Engineer: The target is a DNA-directed RNA polymerase subunit from flowering plants (Mesangiospermae), possibly just one domain of it.

Target sequence: MVFFEVEMQWNVLISPTELDAKGLLLQKAIIVRLMEEFASRKASKEHGYYVAVTSLNSIGEGKVRGLTGDVLFPVTFSCLTQKPAKGEILQGSVEKILKHGIFLKSGPMESIFLPEKMMKDYHYVAGENPVFLNDKHSKLEKDTIVRFKVLGFKWLEYDRQFQLLATLAGDFLGPI

Starting minibinder, 63 residues: MSRRRSSADEFFESAEGLTLDEALEFFFEMWSAARNGELDDDDFARALDFVMDALEREARRRR

Folding the sequences together gives this model.
């Protein structure tokens, strides 16, 4: 994954029950709320997956909303994000096994496809619990940890995630 | 029906010599179609063949 540190400006809504009289506690509430928003948004096309807030750069004047008493703060902050990169080597776990390949999960990425044609010397074995086997008795089954290389990726706006195509072609790739 | 895959069939018939980027774009389109139930396993496997062919051509060009 390629990491970026980016500065962003978001409007952050803080409820009255989360506010305390001290500015330090406001900063904590804002960071917690930003991390909750990172989990909700998951990723963006431009920056990839949100990882962590690295700094609060400014907190603007809050505006009280209507009769709820919630306060909307314009916040400028820096955060760490990560995107997949072509040719990088990652580790993931086998999530689902199909005749033509395996779906993997790797950190925030849940749509990684490893085709049988990219596995080198593994063959599909059907059954109630299907697996891929090679001649050396190595197998790829659910929950196996696999080291793979990224051939390509595409952003899916509806799912707010990247799809990745994986390969085992290369040295030291496969189950570990 | 066989007719449900007519767009994909037409593309496969004309897709000789794709670059790797073109083959990857086509593969991801086929992946999206398969998620919607619009594509069978044979068409998905054919999309992968175009990626494999493009990878081999790119490897030869790098010598």
């Amino acid at each position: 994954m390629v990491f970026f540190e980016v500065e962003m400006q978001w409007n952050v809504l803080i409820s009255p029950t989360e506010l305390d009289a001290k500015g330090l506690l406001l900063q904590k509430a804002i960071i917690v709320r930003l991390m909750e928003e990172f989990a909700s948004r998951k990723a963006s096309k431009e920056h990839g997956y949100y990882v962590a807030v690295t700094s609060l750069n400014s907190i603007g004047e809050g505006k009280v909303r209507g009769l709820t008493g919630d306060v909307l703060f314009p916040v400028t902050f820096s955060c760490l994000t990560q995107k997949p990169a072509k040719g990088e080597i990652l580790q993931g776990s086998v999530e689902k096994i199909l005749k033509h390949g395996i779906f993997l999960k790797s950190g925030p990425m849940e749509s990684i496809f490893l085709p049988e044609k990219m596995m080198k010397d593994y063959h599909y074995v059907a059954g109630e619990n299907p697996v891929f086997l090679n001649d050396k008795h190595s197998k790829l089954e659910k929950d196996t940890i696999v080291r793979f290389k990224v051939l390509g990726f595409k952003w899916l706006e509806y799912d707010r995630q990247f799809q990745l195509l994986a390969t085992l072609a290369g040295d030291f790739l496969g189950p570990i | 029906m066989s007719r449900r895959r007519s767009s994909a069939d037409e593309f496969f018939e004309s897709a000789e010599g794709l670059t790797l980027d073109e083959a990857l774009e086509f593969f991801f389109e086929m992946w999206s179609a398969a998620r919607n139930g619009e594509l069978d396993d044979d068409d998905f496997a054919r999309a992968l063949d175009f990626v494999m062919d493009a990878l081999e051509r790119e490897a030869r060009r790098r010598r």

What is the site like?

Analyst: It is mostly strands, with nonpolar target residues such as F103, F113 and L165, alongside loops and the helical K117 and M118. All structures and effects on binding here are a prediction model's presumably reasonable guesses, not measurements. The starting binder has no reliable placement on the target. It is our template until a better design takes over.

Engineer: What does F28Y+D41H do, in binder helices 2 and 3?

Analyst: It is predicted to diminish binding. One ring gains a hydroxyl and an acid becomes histidine, but neither version docks clearly enough to show why that hurts.

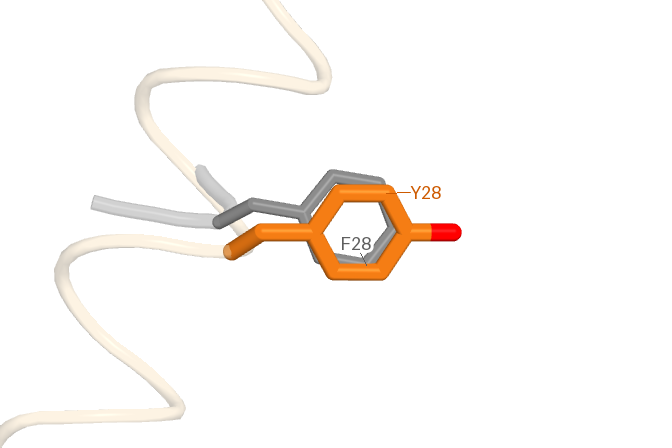
F28Y, with the old binder overlaid on the new pose, the old side chain gray and the new orange; target residues, otherwise blue, are too distant to be drawn. Throughout, dashed lines are the polar contacts of just the one model drawn; only those that persist from model to model count as bonds in the text.

Engineer: And F27W+W31Y, both in helix 2?

Analyst: Predicted binding diminishes. Both positions stay aromatic, so ring size or shape may matter, though no dependable contacts support that inference.

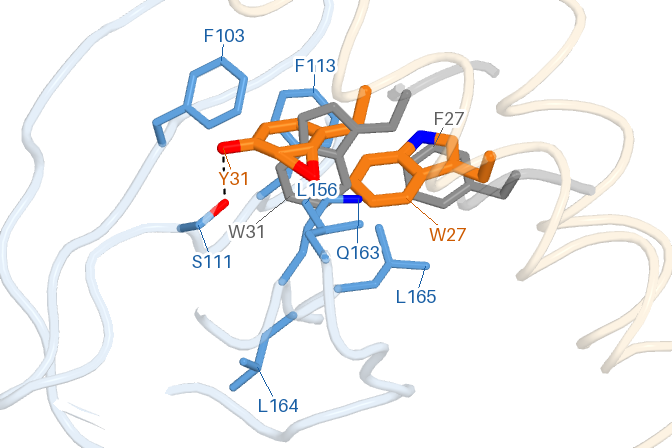
F27W+W31Y, with target residues including F103, F113, Q163 and L165.

Engineer: What about F44D+D49E in helix 3?

Analyst: This pair is also expected to diminish binding. Trading a nonpolar ring for a charge could disturb packing, but the binder's position remains uncertain.

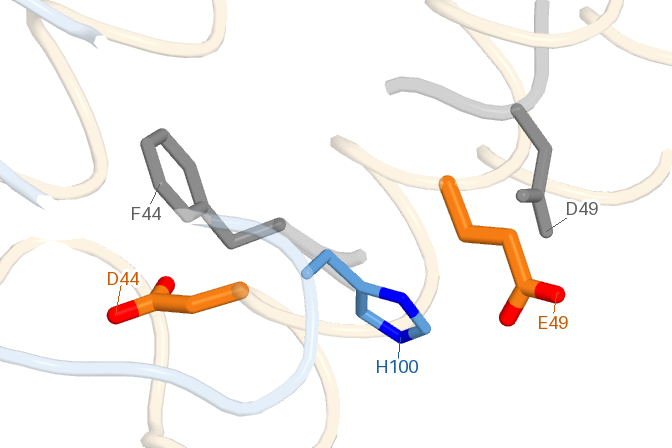
F44D+D49E with target H100, the old binder overlaid on the new pose.

Engineer: How does F27W+E29F fare?

Analyst: It diminishes binding in the prediction. Helix 2 gains aromatic bulk and loses an acid, and I cannot separate those effects.

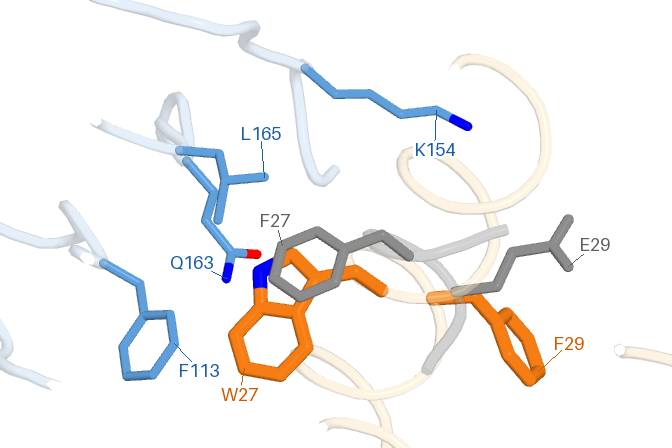
F27W+E29F with target F113, K154, Q163 and L165.

Engineer: What happens with F27Y+A45S?

Analyst: Binding is predicted to diminish. Helices 2 and 3 each gain a hydroxyl, which can be costly to bury, although burial here is unknown.

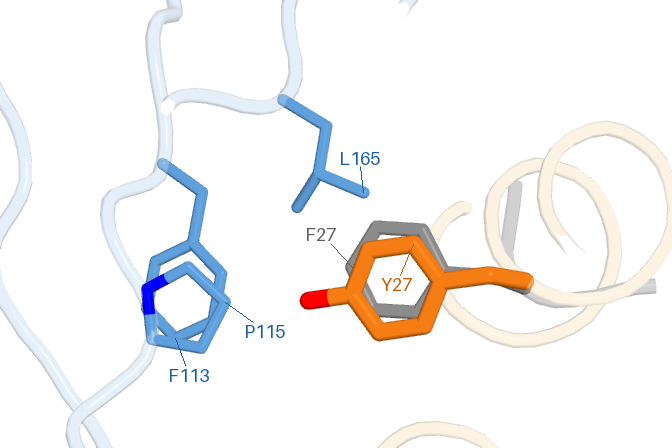
F27Y with target F113, P115 and L165.

Engineer: And D21E+W31D+L48F?

Analyst: Together they diminish computed binding. In helix 2 an acid lengthens and tryptophan gives way to a small acid, while helix 3 gains a ring. Losing tryptophan's broad surface is one possible cause.

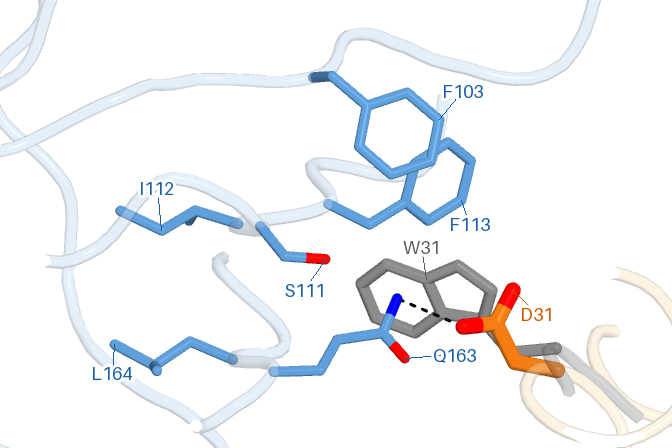
W31D, with target residues including F103, I112 and F113.

Engineer: What about W31L+D49Y?

Analyst: It is predicted to diminish binding too. Binder position 31 stays nonpolar but shrinks, and position 49 loses its charge. Without a trustworthy pose, either could be responsible.

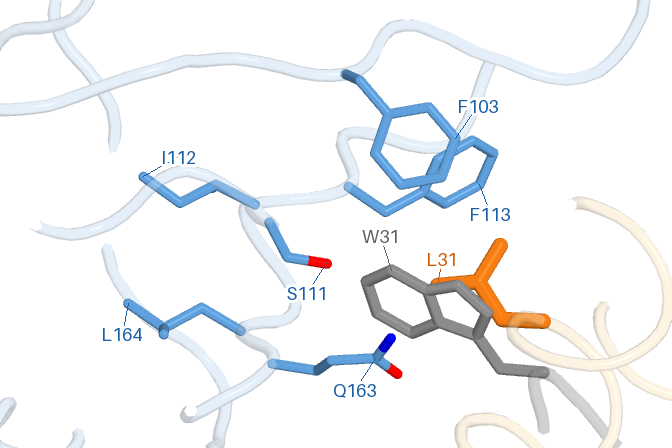
W31L, with target residues including F103, F113 and Q163.

Engineer: What does F27L+F28I give?

Analyst: Diminished binding is the prediction. Two neighboring rings in helix 2 become smaller aliphatic groups, hinting that being hydrophobic is not enough at one or both positions.

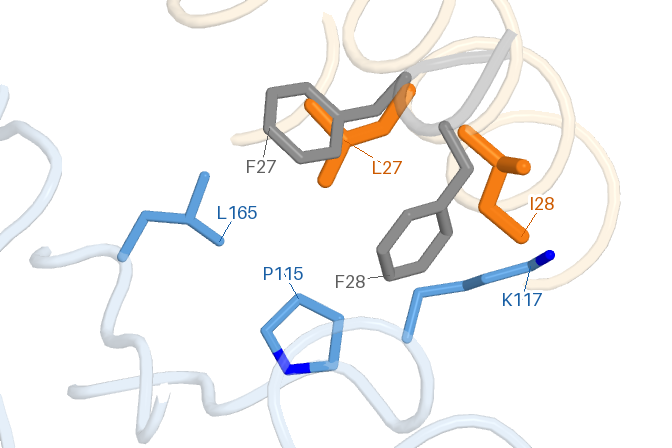
F27L+F28I with target P115, K117 and L165, the old binder overlaid on the new pose.

Engineer: And D49E alone?

Analyst: Predicted binding is about unchanged. The longer acid seems tolerated, which points toward F44D as the problem in the earlier pair.

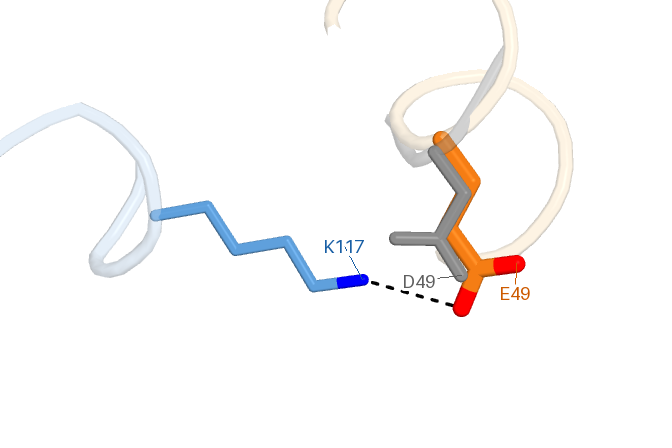
D49E with target K117.

Engineer: How about L48F+L55K in helix 3?

Analyst: Binding is expected to stay about level. Two leucines become a ring and a positive charge, and placement is still unresolved. The starting design remains the template.

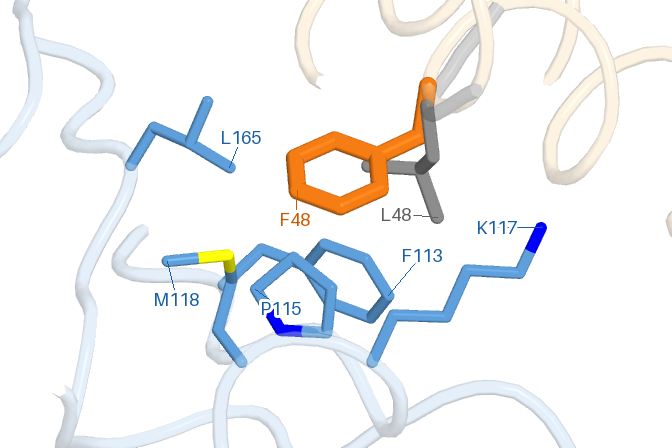
L48F with target F113, P115, K117, M118 and L165.

Engineer: What does L48V do?

Analyst: It is predicted to boost binding greatly. The binder now takes a well-defined pose, with its V48 in helix 3 resting against target P115 and K117. Valine is shorter than leucine and still nonpolar, so it may let the helix settle closer. That fits the lack of gain in both designs with bulky phenylalanine here, though those carry other replacements. This design becomes the template.

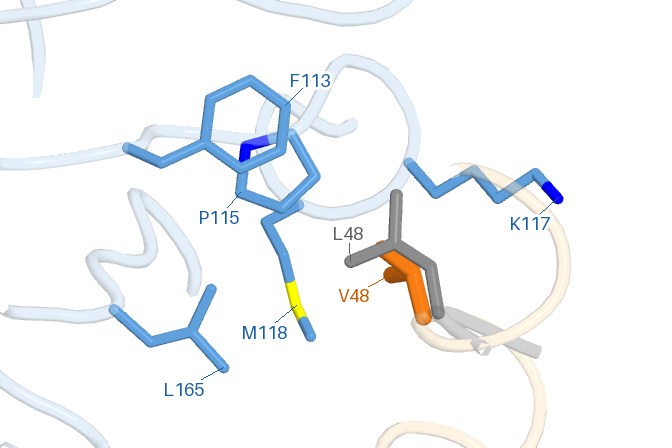
L48V with target F113, P115, K117, M118 and L165.

Engineer: On that template, what about R35Q+D41E?

Analyst: Modelled binding hardly moves. In helix 2, binder R35 forms a salt bridge with target D159, whereas Q35 hydrogen-bonds to target Q163. Either acid at binder position 41 lies against target H100. One polar contact may simply substitute for another, and the template stays.

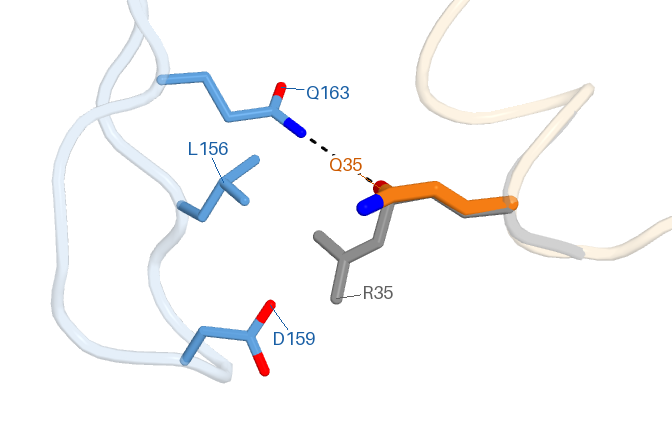
R35Q with target L156, D159 and Q163.

Engineer: And S6R+R35Q+F44L?

Analyst: This combination is predicted to boost binding and becomes the template. Binder position 6, in a loop, has no lasting target contact before or after. R35Q again exchanges the salt bridge to target D159 for a hydrogen bond to target Q163. In helix 3, binder F44 presses against target F113, while L44 only grazes it. Since R35Q also appears in a neutral design, the other replacements may matter, but the contacts do not explain the gain.

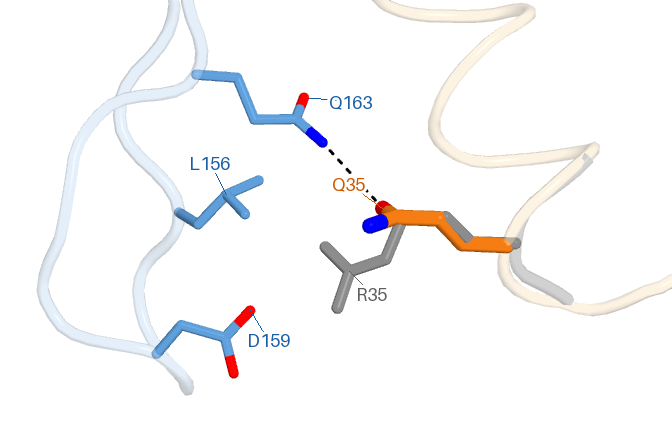
R35Q with target L156, D159 and Q163.

Engineer: What comes of A34F+M52V?

Analyst: A boost in predicted binding, so both are carried forward. In helix 2, binder A34 has no stable contact, but F34 reaches target F103. In helix 3, binder M52 lies against target M118, whereas V52 only brushes that residue and target K117.

Elsewhere, binder W31 gains packing with target L164, and binder D41 with target H100. Target K117 loses its hydrogen bond to the backbone of binder A45 and its packing with binder V48. More bulk on one helix and less on the other may shift the binder toward the strands, but neither replacement can be credited alone.

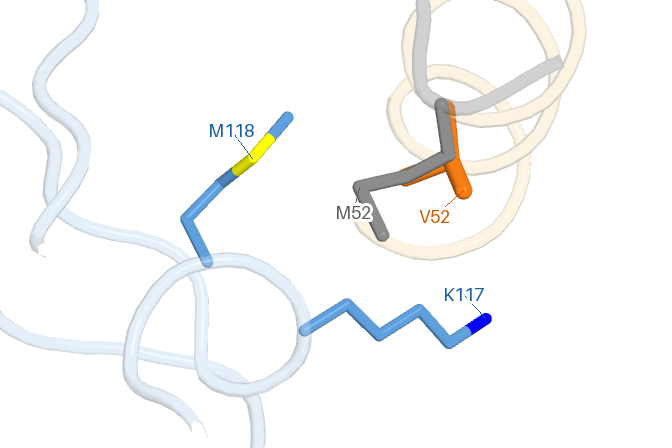
M52V with target K117 and M118.

Engineer: How does D41E+F50V fare, in helix 3?

Analyst: It is expected to boost binding, and it becomes the template. Binder D41 sits against target H100, while the longer E41 meets target L98, perhaps using its extra methylene. Neither phenylalanine nor valine at binder position 50 holds a target contact, so any effect there is probably indirect. D41E also appears in a neutral pair on an earlier template, leaving the source of the gain open.

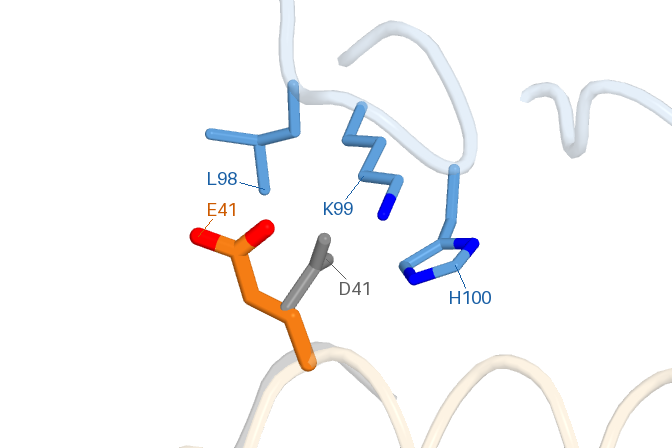
D41E with target L98, K99 and H100.

Engineer: And S7R+W31L+L55M?

Analyst: Predicted binding holds roughly steady, so the template stays. Binder loop position 7 has no persistent contact either way. Binder W31 spans target F103, S111, I112, F113, Q163 and L164, of which leucine keeps only F103 and Q163. Binder L55 nestles against target M118 and L151, while methionine merely skims M118.

Meanwhile, binder F34 picks up packing with target L98 and F103, binder Q35 gains a hydrogen bond to target S111, and binder D49 loses packing with target K117. The neighbors in helix 2 may be compensating for the missing tryptophan.

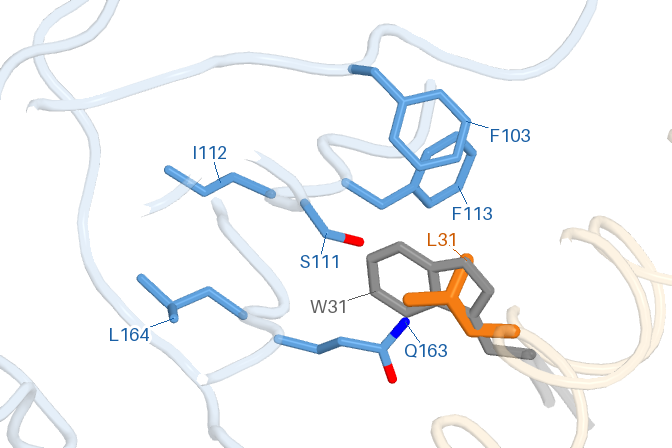
W31L with target F103, S111, I112, F113, Q163 and L164.

Engineer: Which design is best overall?

Analyst: The one carrying S6R+A34F+R35Q+D41E+F44L+L48V+F50V+M52V. These replacements are predicted to boost binding greatly over the start, with a confidently modelled interface.

Its sequence: MSRRRRSADEFFESAEGLTLDEALEFFFEMWSAFQNGELDEDDLARAVDVVVDALEREARRRR

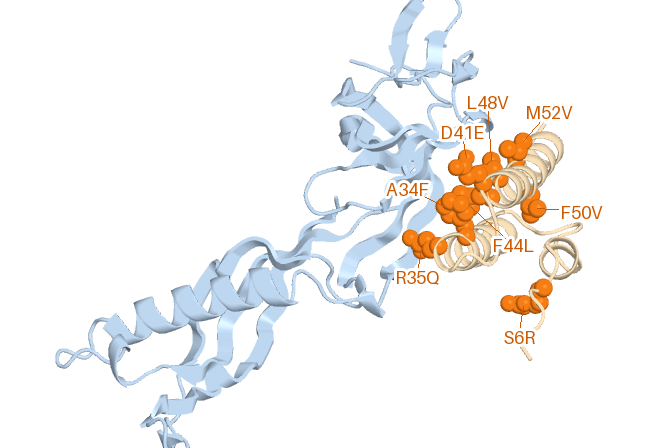
The whole final complex, with the target pale blue, the binder pale orange and side chains that differ from the start as orange spheres.

Engineer: So what does this target want from a binder?

Analyst: The predictions favor aromatic side chains on helix 2, laid across the target's strands. Binder F27 meets target F113 and L165, binder F28 covers target G152 to K154 and Q163 to L165, and binder W31 spreads over the patch around target F103 and F113. Binder L24 adds packing with target L151.

On helix 3 they favor modest aliphatic side chains, above all valine at binder position 48 against target P115, the only gain traced to a single replacement. Binder L44 meets target F113, and binder V51 and L55 share target M118.

Acids complete the interface. Binder D21 and D49 form salt bridges with target K86 and K117 respectively, binder D42 hydrogen-bonds to target H100, and binder E41 rests on target L98.

The predictions argue against a larger side chain at binder position 48 and, more tentatively, against an acid at 31 or 44 or replacing the phenylalanines at 27 and 28. Those tentative warnings come from combined replacements with uncertain poses. Leucine at binder position 31 appears tolerable when its neighbors take up contacts.